Student: What is the target, and where is its site?

Tutor: It is a dirigent protein from the grass family, Poaceae, or possibly one domain of it. The site combines strand residues with several loops, and the binder is a nanobody.

Student: Here is the target sequence: MHLHQFPALPGVPNRNEYGVINSTEPIGFGQMYVHDWFLTTGSNANENVVGRLQGFHLQAGQTTTSWYMAHTMVFSDGSFAGSTIEVFGLFGVKPNGQWSITGGTGTFASAHGTIKFTNSQSSTATDDIRELDIHVFHTPEAVV

And the starting nanobody: EVQLVESGGGLVQAGGSLRLSCVASGILIRDFITAWYRQPPGNERDWVATIRREYTEYADSVKGRFTVSRDNAKNTLYLQMNSLEPEDTATYYCWDYLFQIWGQGTLVTVSS

Folding the sequences together gives this model.
């Protein structure tokens, strides 16, 4: 699954994030963006959208850059449509990393796990594309 | 504090070349998206080029003539401008994604 982040570059069309707090602190501490990033099965941005990561990223480091991510993965296609995964973690300057799954809804009720992300070769200077390797664990509940 | 300072602008004849520099302080440009913009006299700022990690992208109007690069040891962004045309006359600005800030600009004038 591929995540498409289109950074908020002035005058460049089709951006999917917006700067809501523009910090004047050293190293950008407190800089905040709201984002609506989309997911596709392959790396091409023109493929059908299968989900979204909706939330924010915040520069939360005073001495080193440390982008905190808080977003919900919302599935829009297939057997998972309408289900969500709650995702938190750091989005550092390095292209690869991991996020934590700390909950979910629908099919993913009681979810936990990890999302590993790696830079896609389809990335450009204006578009950040990452491959997601999602390891979700959940226990279906019985309604009694 | 974060600052971006452009330099290298000036008067050049059509067909000539210039190299612009943007020195960053308070930020490491190797880690973020940085870009060149230009503002022609009496017009809006237009995107020119972006560099992120090893990736570069250019506006169609400058492809093949301009090259963006950076020197991480000097924390400096460069724009090599070749085959300059009168329509390249503008104030050139560098810009940083992390802070959403601009430099002060450097004027390039291309005479016919």
């Amino acid at each position: 699954m591929h995540l498409h982040q289109f950074p908020a570059l002035p005058g460049v069309p089709n951006r999917n994030e917006y700067g809501v707090i523009n910090s004047t602190e050293p190293i950008g501490f407190g800089q905040m963006y709201v984002h609506d990033w989309f997911l596709t099965t392959g790396s091409n941005a023109n493929e059908n959208v299968v989900g979204r990561l909706q939330g924010f990223h915040l520069q939360a480091g005073q001495t080193t850059t440390s982008w905190y991510m808080a977003h919900t993965m919302v599935f829009s296609d297939g057997s998972f449509a309408g289900s969500t995964i709650e995702v938190f973690g750091l989005f550092g300057v390095k292209p690869n990393g991991q996020w934590s799954i700390t909950g979910g809804t629908g099919t993913f009720a009681s979810a936990h796990g990890t999302i590993k992300f790696t830079n896609s070769q389809s990335s450009t200077a204006t578009d950040d594309i990452r491959e997601l390797d999602i390891h979700v664990f959940h226990t279906p509940e019985a309604v009694v | 504090e974060v600052q971006l300072v452009e330099s290298g602008g000036g008067l050049v004849q059509a067909g000539g070349s210039l190299r612009l520099s943007c020195v960053a302080s308070g930020i490491l440009i190797r880690d973020f998206i940085t870009a060149w913009y230009r503002q022609p006299p009496g017009n809006e700022r237009d995107w020119v080029a972006t560099i992120r990690r090893e990736y570069t992208e250019y506006a169609d109007s400058v492809k093949g003539r301009f090259t963006v690069s950076r020197d991480n040891a000097k924390n400096t962004l460069y724009l090599q401008m070749n085959s300059l045309e009168p329509e390249d006359t503008a104030t050139y600005y560098c810009w940083d994604y992390l802070f959403q800030i601009w430099g002060q600009g450097t004027l390039v004038t291309v005479s016919s």

Tutor: Numbering runs sequentially along each chain, with no antibody scheme. Edits are always in the binder, and each round is compared with the baseline, the best design so far. All structures and binding outcomes here come from computation, not experiment.

Student: What happens with Y55L and E57D in CDR2?

Tutor: The modelled interface improves, and both edits enter the baseline. L55 still packs against target S123, T124 and A125, though tyrosine's hydrogen bond to target N119 is gone. The shorter D57 only grazes target A125 and T126, where glutamate packed. Smaller side chains may suit this loop, but the round cannot separate the edits.

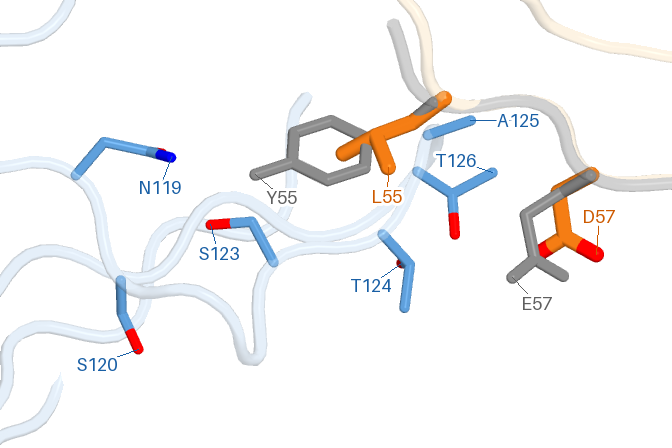
Y55L and E57D by target N119 and S123 to T126, with old side chains gray, new ones orange and target residues blue. Throughout, dashed lines are the polar contacts of just the one model drawn; a bond that most other predictions lack is treated as absent in the text.

Student: And F32H in CDR1?

Tutor: The modelled interface is about the same, so the baseline stays. Phenylalanine packs on target T65 and V93, while histidine finds no lasting contact. Binder L98 picks up T65, which may compensate.

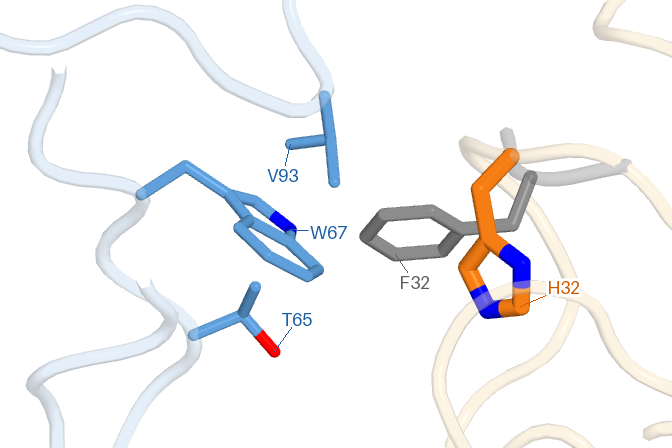
F32H with target T65, W67 and V93.

Student: What about L55K with D57P?

Tutor: The modelled interface deteriorates sharply. L55 and D57 lie along target S123 to T126, but the variant cannot be placed reliably, so its contacts are unknown. Lysine brings charge to a packing position and proline constrains the backbone; either could be responsible.

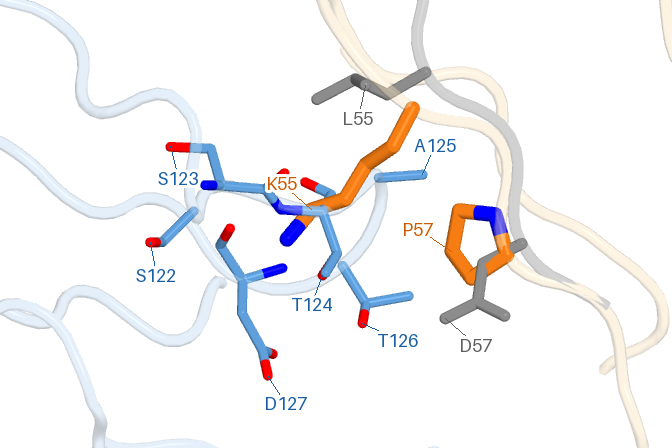
L55K and D57P laid onto the earlier pose, beside target S122 to D127.

Student: How does D31Y in CDR1 fare?

Tutor: It improves the modelled interface and joins the baseline. Both side chains only brush target V93, so the local contact does not explain it. Elsewhere, binder V2 gains target I27, binder Y97 gains target L9, and binder R52 hydrogen-bonds to target N119, while some other contacts disappear.

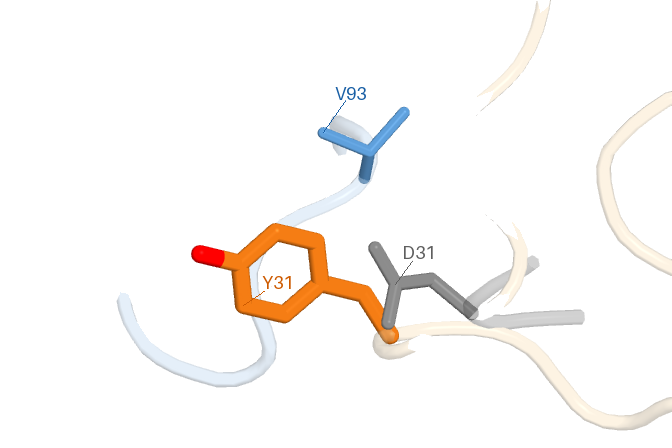
D31Y beside target V93.

Student: What do F99H and Q100G do in CDR3?

Tutor: They leave the modelled interface essentially unchanged and are not kept. The pose shifts, and position 99 trades packing on target I27, T65 and V93 for packing on G28 and a hydrogen bond to E25's backbone. Glycine gives up glutamine's hydrogen bond to target Y33 and its surrounding packing, merely skimming target N22.

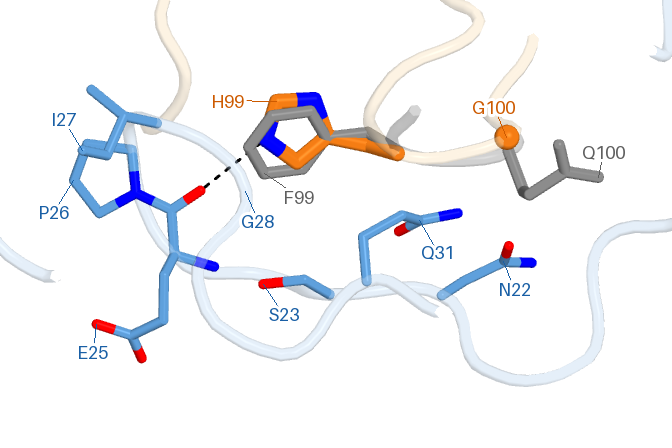
F99H and Q100G near target N22 and E25 to G28, with the old binder laid onto the new pose.

Student: And R53Y with T56I in CDR2?

Tutor: With that pair the modelled interface deteriorates. Tyrosine keeps arginine's packing on target P95 but loses N119, while position 56 hardly reaches target A125 either way. Losing arginine's reach or charge may matter, though isoleucine could also contribute.

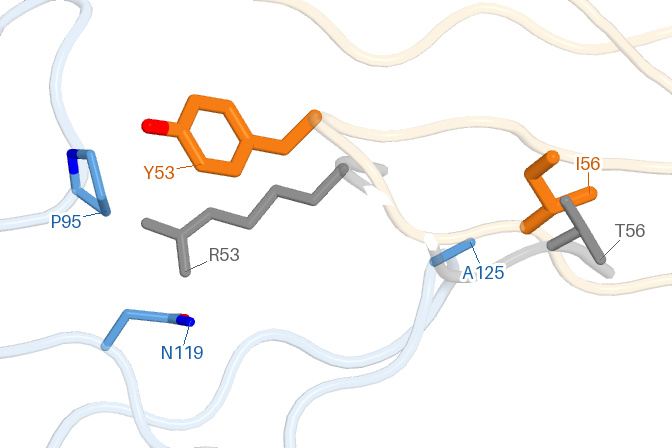
R53Y and T56I with target P95, N119 and A125.

Student: What if F32H comes with L98V in CDR3?

Tutor: The modelled interface deteriorates. H32 loses the packing on target V93 and only grazes T65. Leucine packs on target F91 and V93 and makes a backbone hydrogen bond with W67, whereas valine only packs on W67. F32H alone was neutral on an earlier baseline, so pulling both hydrophobic side chains off V93 may be the cost here.

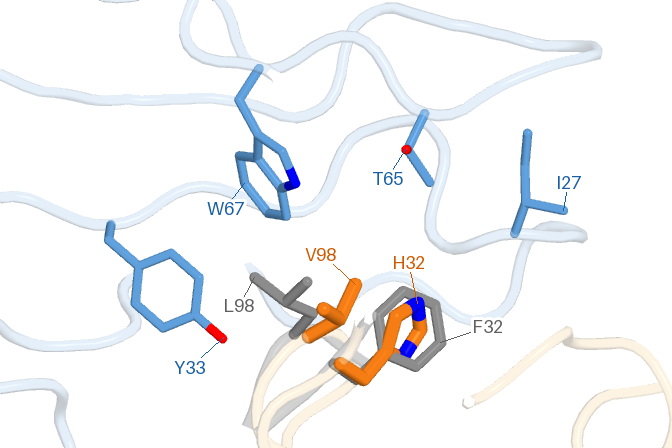
L98V and F32H near target I27, Y33, T65 and W67, with the old binder laid onto the new pose.

Student: What does the reversal L55Y do?

Tutor: It makes the modelled interface deteriorate, so L55 stays. Tyrosine regains its hydrogen bond to target N119 and adds S123 to leucine's packing on T124 and A125, while binder R52 loses its own bond to N119. More contact is not automatically better, and I infer that compact leucine fits this loop more comfortably.

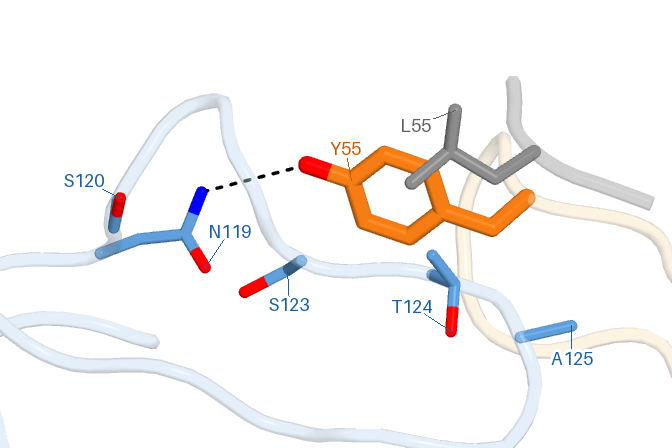
L55Y with target N119 and S123 to A125.

Student: And F99H by itself?

Tutor: There is no clear change in the modelled interface, and the baseline holds. The pose shifts as histidine replaces packing on target I27, T65 and V93 with hydrogen bonds to the backbone of E25 and G28. A polar ring can satisfy exposed backbone groups, apparently an even trade. The result also suggests that Q100G cost little alongside it.

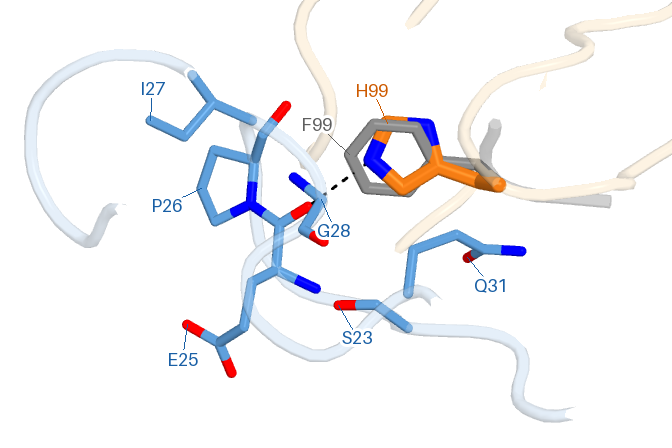
F99H beside target E25 to G28, with the old binder laid onto the new pose.

Student: What about R52Y in CDR2?

Tutor: The modelled interface deteriorates. Arginine forms a salt bridge with target D128, hydrogen-bonds to N119 and packs on A125. Tyrosine packs on A125 and D128 but makes neither polar link, which suggests this acidic spot prefers a positive partner.

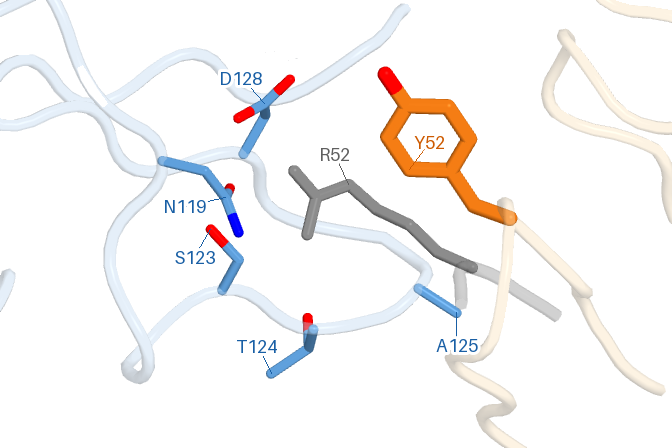
R52Y with target N119, A125 and D128.

Student: How do I33V in CDR1 and Q100K fare?

Tutor: The deterioration in the modelled interface is large. The pose shifts, and valine only skims target L9 and A125, where isoleucine packed on P7 and L9. Lysine still lies against target Y33 but loses glutamine's hydrogen bond there and its packing on G28, Q31 and W67. A shortened hydrophobic contact and a charge among aromatic rings are both plausible causes.

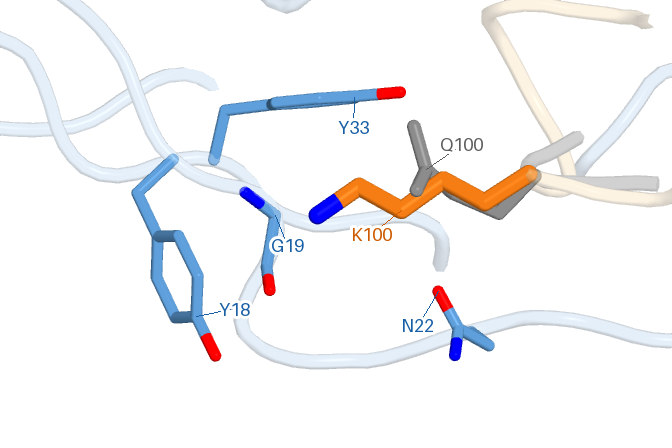
Q100K near target G19, N22 and Y33, with the old binder laid onto the new pose.

Student: And Y31W with Q100L?

Tutor: Here the modelled interface deteriorates markedly. Tryptophan packs on target V93, which tyrosine only brushes. Leucine keeps target Q31 and W67 but loses G28 and Y33, including the hydrogen bond. Glycine lost that bond too without evident cost, so ill-fitting bulk at either position may matter more than the bond itself.

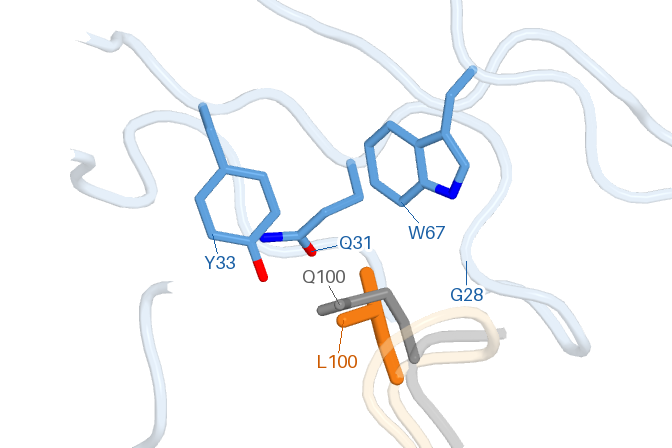
Q100L with target G28, Q31, Y33 and W67.

Student: What comes of F32N, Y58P, L98V and F99H together?

Tutor: The modelled interface improves, and all four enter the baseline. In a shifted pose, V98 leaves target W67, F91 and V93 for G28. H99 hydrogen-bonds to the backbone of target E25 and G28 and packs on I27 and G28, while binder L28 also reaches I27. N32 gives up target V93, and CDR2 position 58 has no stable contact before or after.

Student: So which edit earns the credit?

Tutor: None is isolated. F99H alone was neutral, and L98V was part of a losing pair. The combination may let CDR3 settle against the target's E25 to G28 loop.

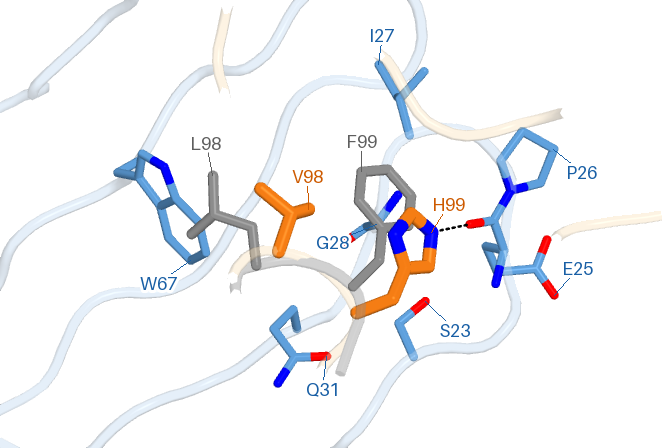
F99H and L98V near target E25 to G28 and W67, with the old binder laid onto the new pose.

Student: What does R53I do?

Tutor: It causes the modelled interface to deteriorate. Arginine packs on target P95, whereas the shorter, branched isoleucine holds no contact. Reach probably matters, though tyrosine kept P95 in an earlier losing pair, so polarity may count too.

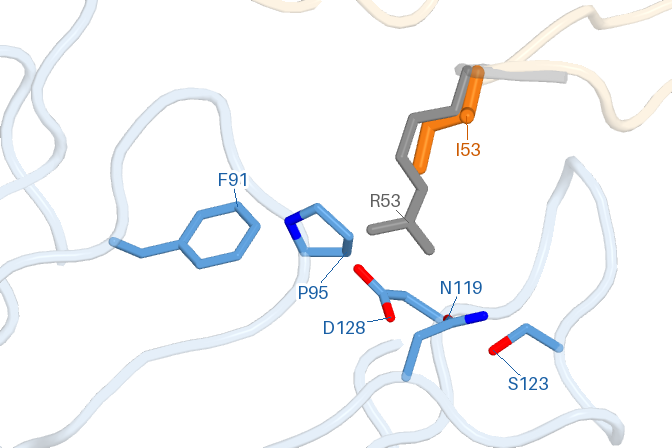
R53I with target P95, N119 and D128.

Student: And Y31I, R53Y, L55N and D57N?

Tutor: The modelled interface deteriorates steeply. The pose shifts, I31 only grazes target V93 and P95, and Y53 swaps target P95 for N119. N55 hydrogen-bonds to the backbone of target S123 instead of packing on it. In this baseline D57 hydrogen-bonds to target T124 and the backbone of A125 and T126, but N57 merely packs on T126. Losing that network is a likely contributor among the four changes.

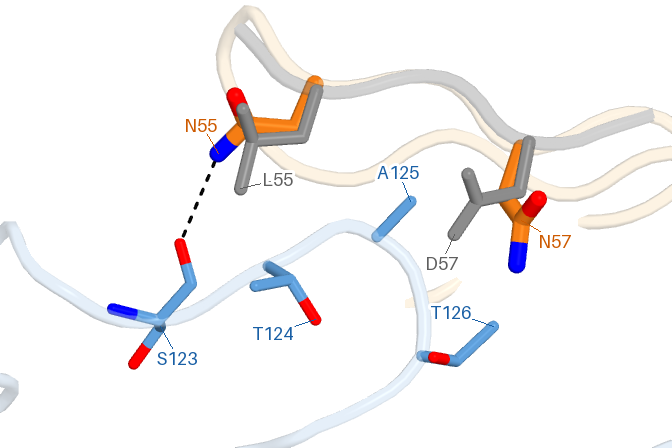
L55N and D57N by target S123 to T126, with the old binder laid onto the new pose.

Student: What about the reversal Y31D?

Tutor: The modelled interface holds about level, so Y31 stays. Both residues pack on target V93, and with aspartate present, binder R53 gains a salt bridge to target D128. Tyrosine's earlier advantage seems to depend on the surrounding design.

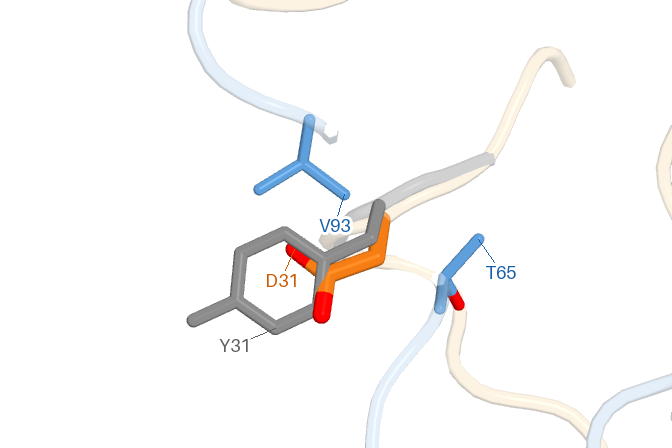
Y31D with target T65 and V93.

Student: And Y31M with I51V in CDR2?

Tutor: This pair makes the modelled interface deteriorate. Methionine keeps the packing on target V93, while valine loses isoleucine's faint touch on target A125. Binder L28 also loses target I27, and binder R53 comes close to the like-charged target R130. Those indirect changes may explain more than the edited contacts do.

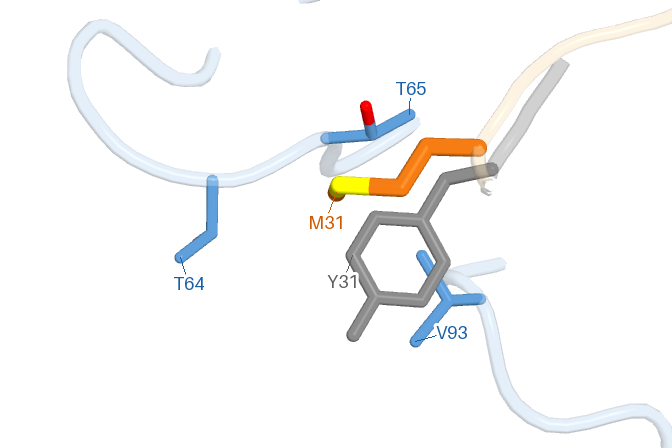
Y31M with target T64, T65 and V93.

Student: How about Y31P, R53L, L55Y and Y97F?

Tutor: The modelled interface deteriorates greatly. P31 keeps target V93, L53 only skims target V93 and P95, and Y55 again hydrogen-bonds to target N119. In CDR3, F97 lacks tyrosine's hydroxyl and loses the hydrogen bonds to target E17 and H57, along with packing on A8, E17 and W67. That looks costly, but L55Y was already unfavorable alone, so the blame cannot be assigned.

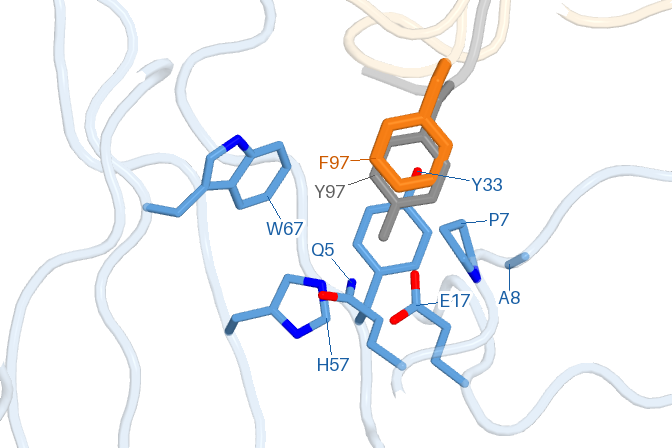
Y97F with target P7, A8, E17, Y33, H57 and W67.

Student: Which design is best overall?

Tutor: The baseline carrying D31Y, F32N, Y55L, E57D, Y58P, L98V and F99H. Its modelled interface is greatly improved over the start and confidently predicted. Its sequence is: EVQLVESGGGLVQAGGSLRLSCVASGILIRYNITAWYRQPPGNERDWVATIRRELTDPADSVKGRFTVSRDNAKNTLYLQMNSLEPEDTATYYCWDYVHQIWGQGTLVTVSS

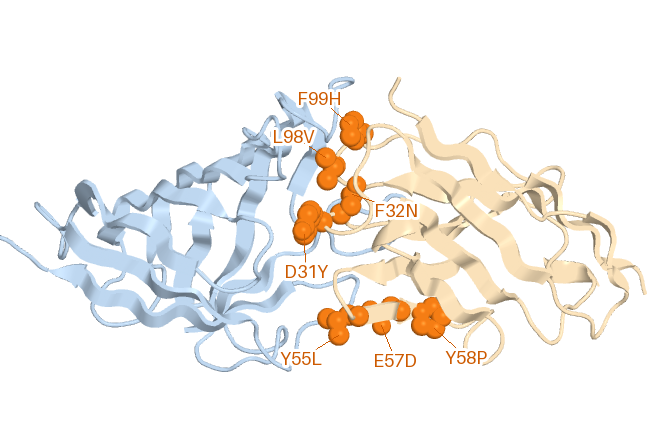
The whole final complex, with the target pale blue, the binder pale orange and side chains that differ from the start as orange spheres.

Student: So what does this target want from a binder?

Tutor: Along the target's S123 to D128 stretch, the predictions favor arginine at binder position 52 for the salt bridge, compact leucine at 55 and hydrogen-bonding aspartate at 57. Long, polar R53 is preferred beside target P95.

In CDR3, they favor Y97, whose ring packs among target P7, Y33 and W67 while its hydroxyl reaches E17 and H57. Q100 meets target Y33, and V98 and H99 suit the E25 to G28 loop when combined with N32 and P58. Binder I33 covers target P7, and the unedited framework residues Y37, W47 and W102, with CDR3's W95, supply aromatic packing on target L9, P10 and V12. Position 31 accepts tyrosine or aspartate.

The predictions disfavor tyrosine at 52 or 55 and isoleucine at 53. With less certainty, because these edits came in groups, they also argue against lysine or asparagine at 55, proline or asparagine at 57, valine at 33, lysine or leucine at 100, and removing the hydroxyl of Y97.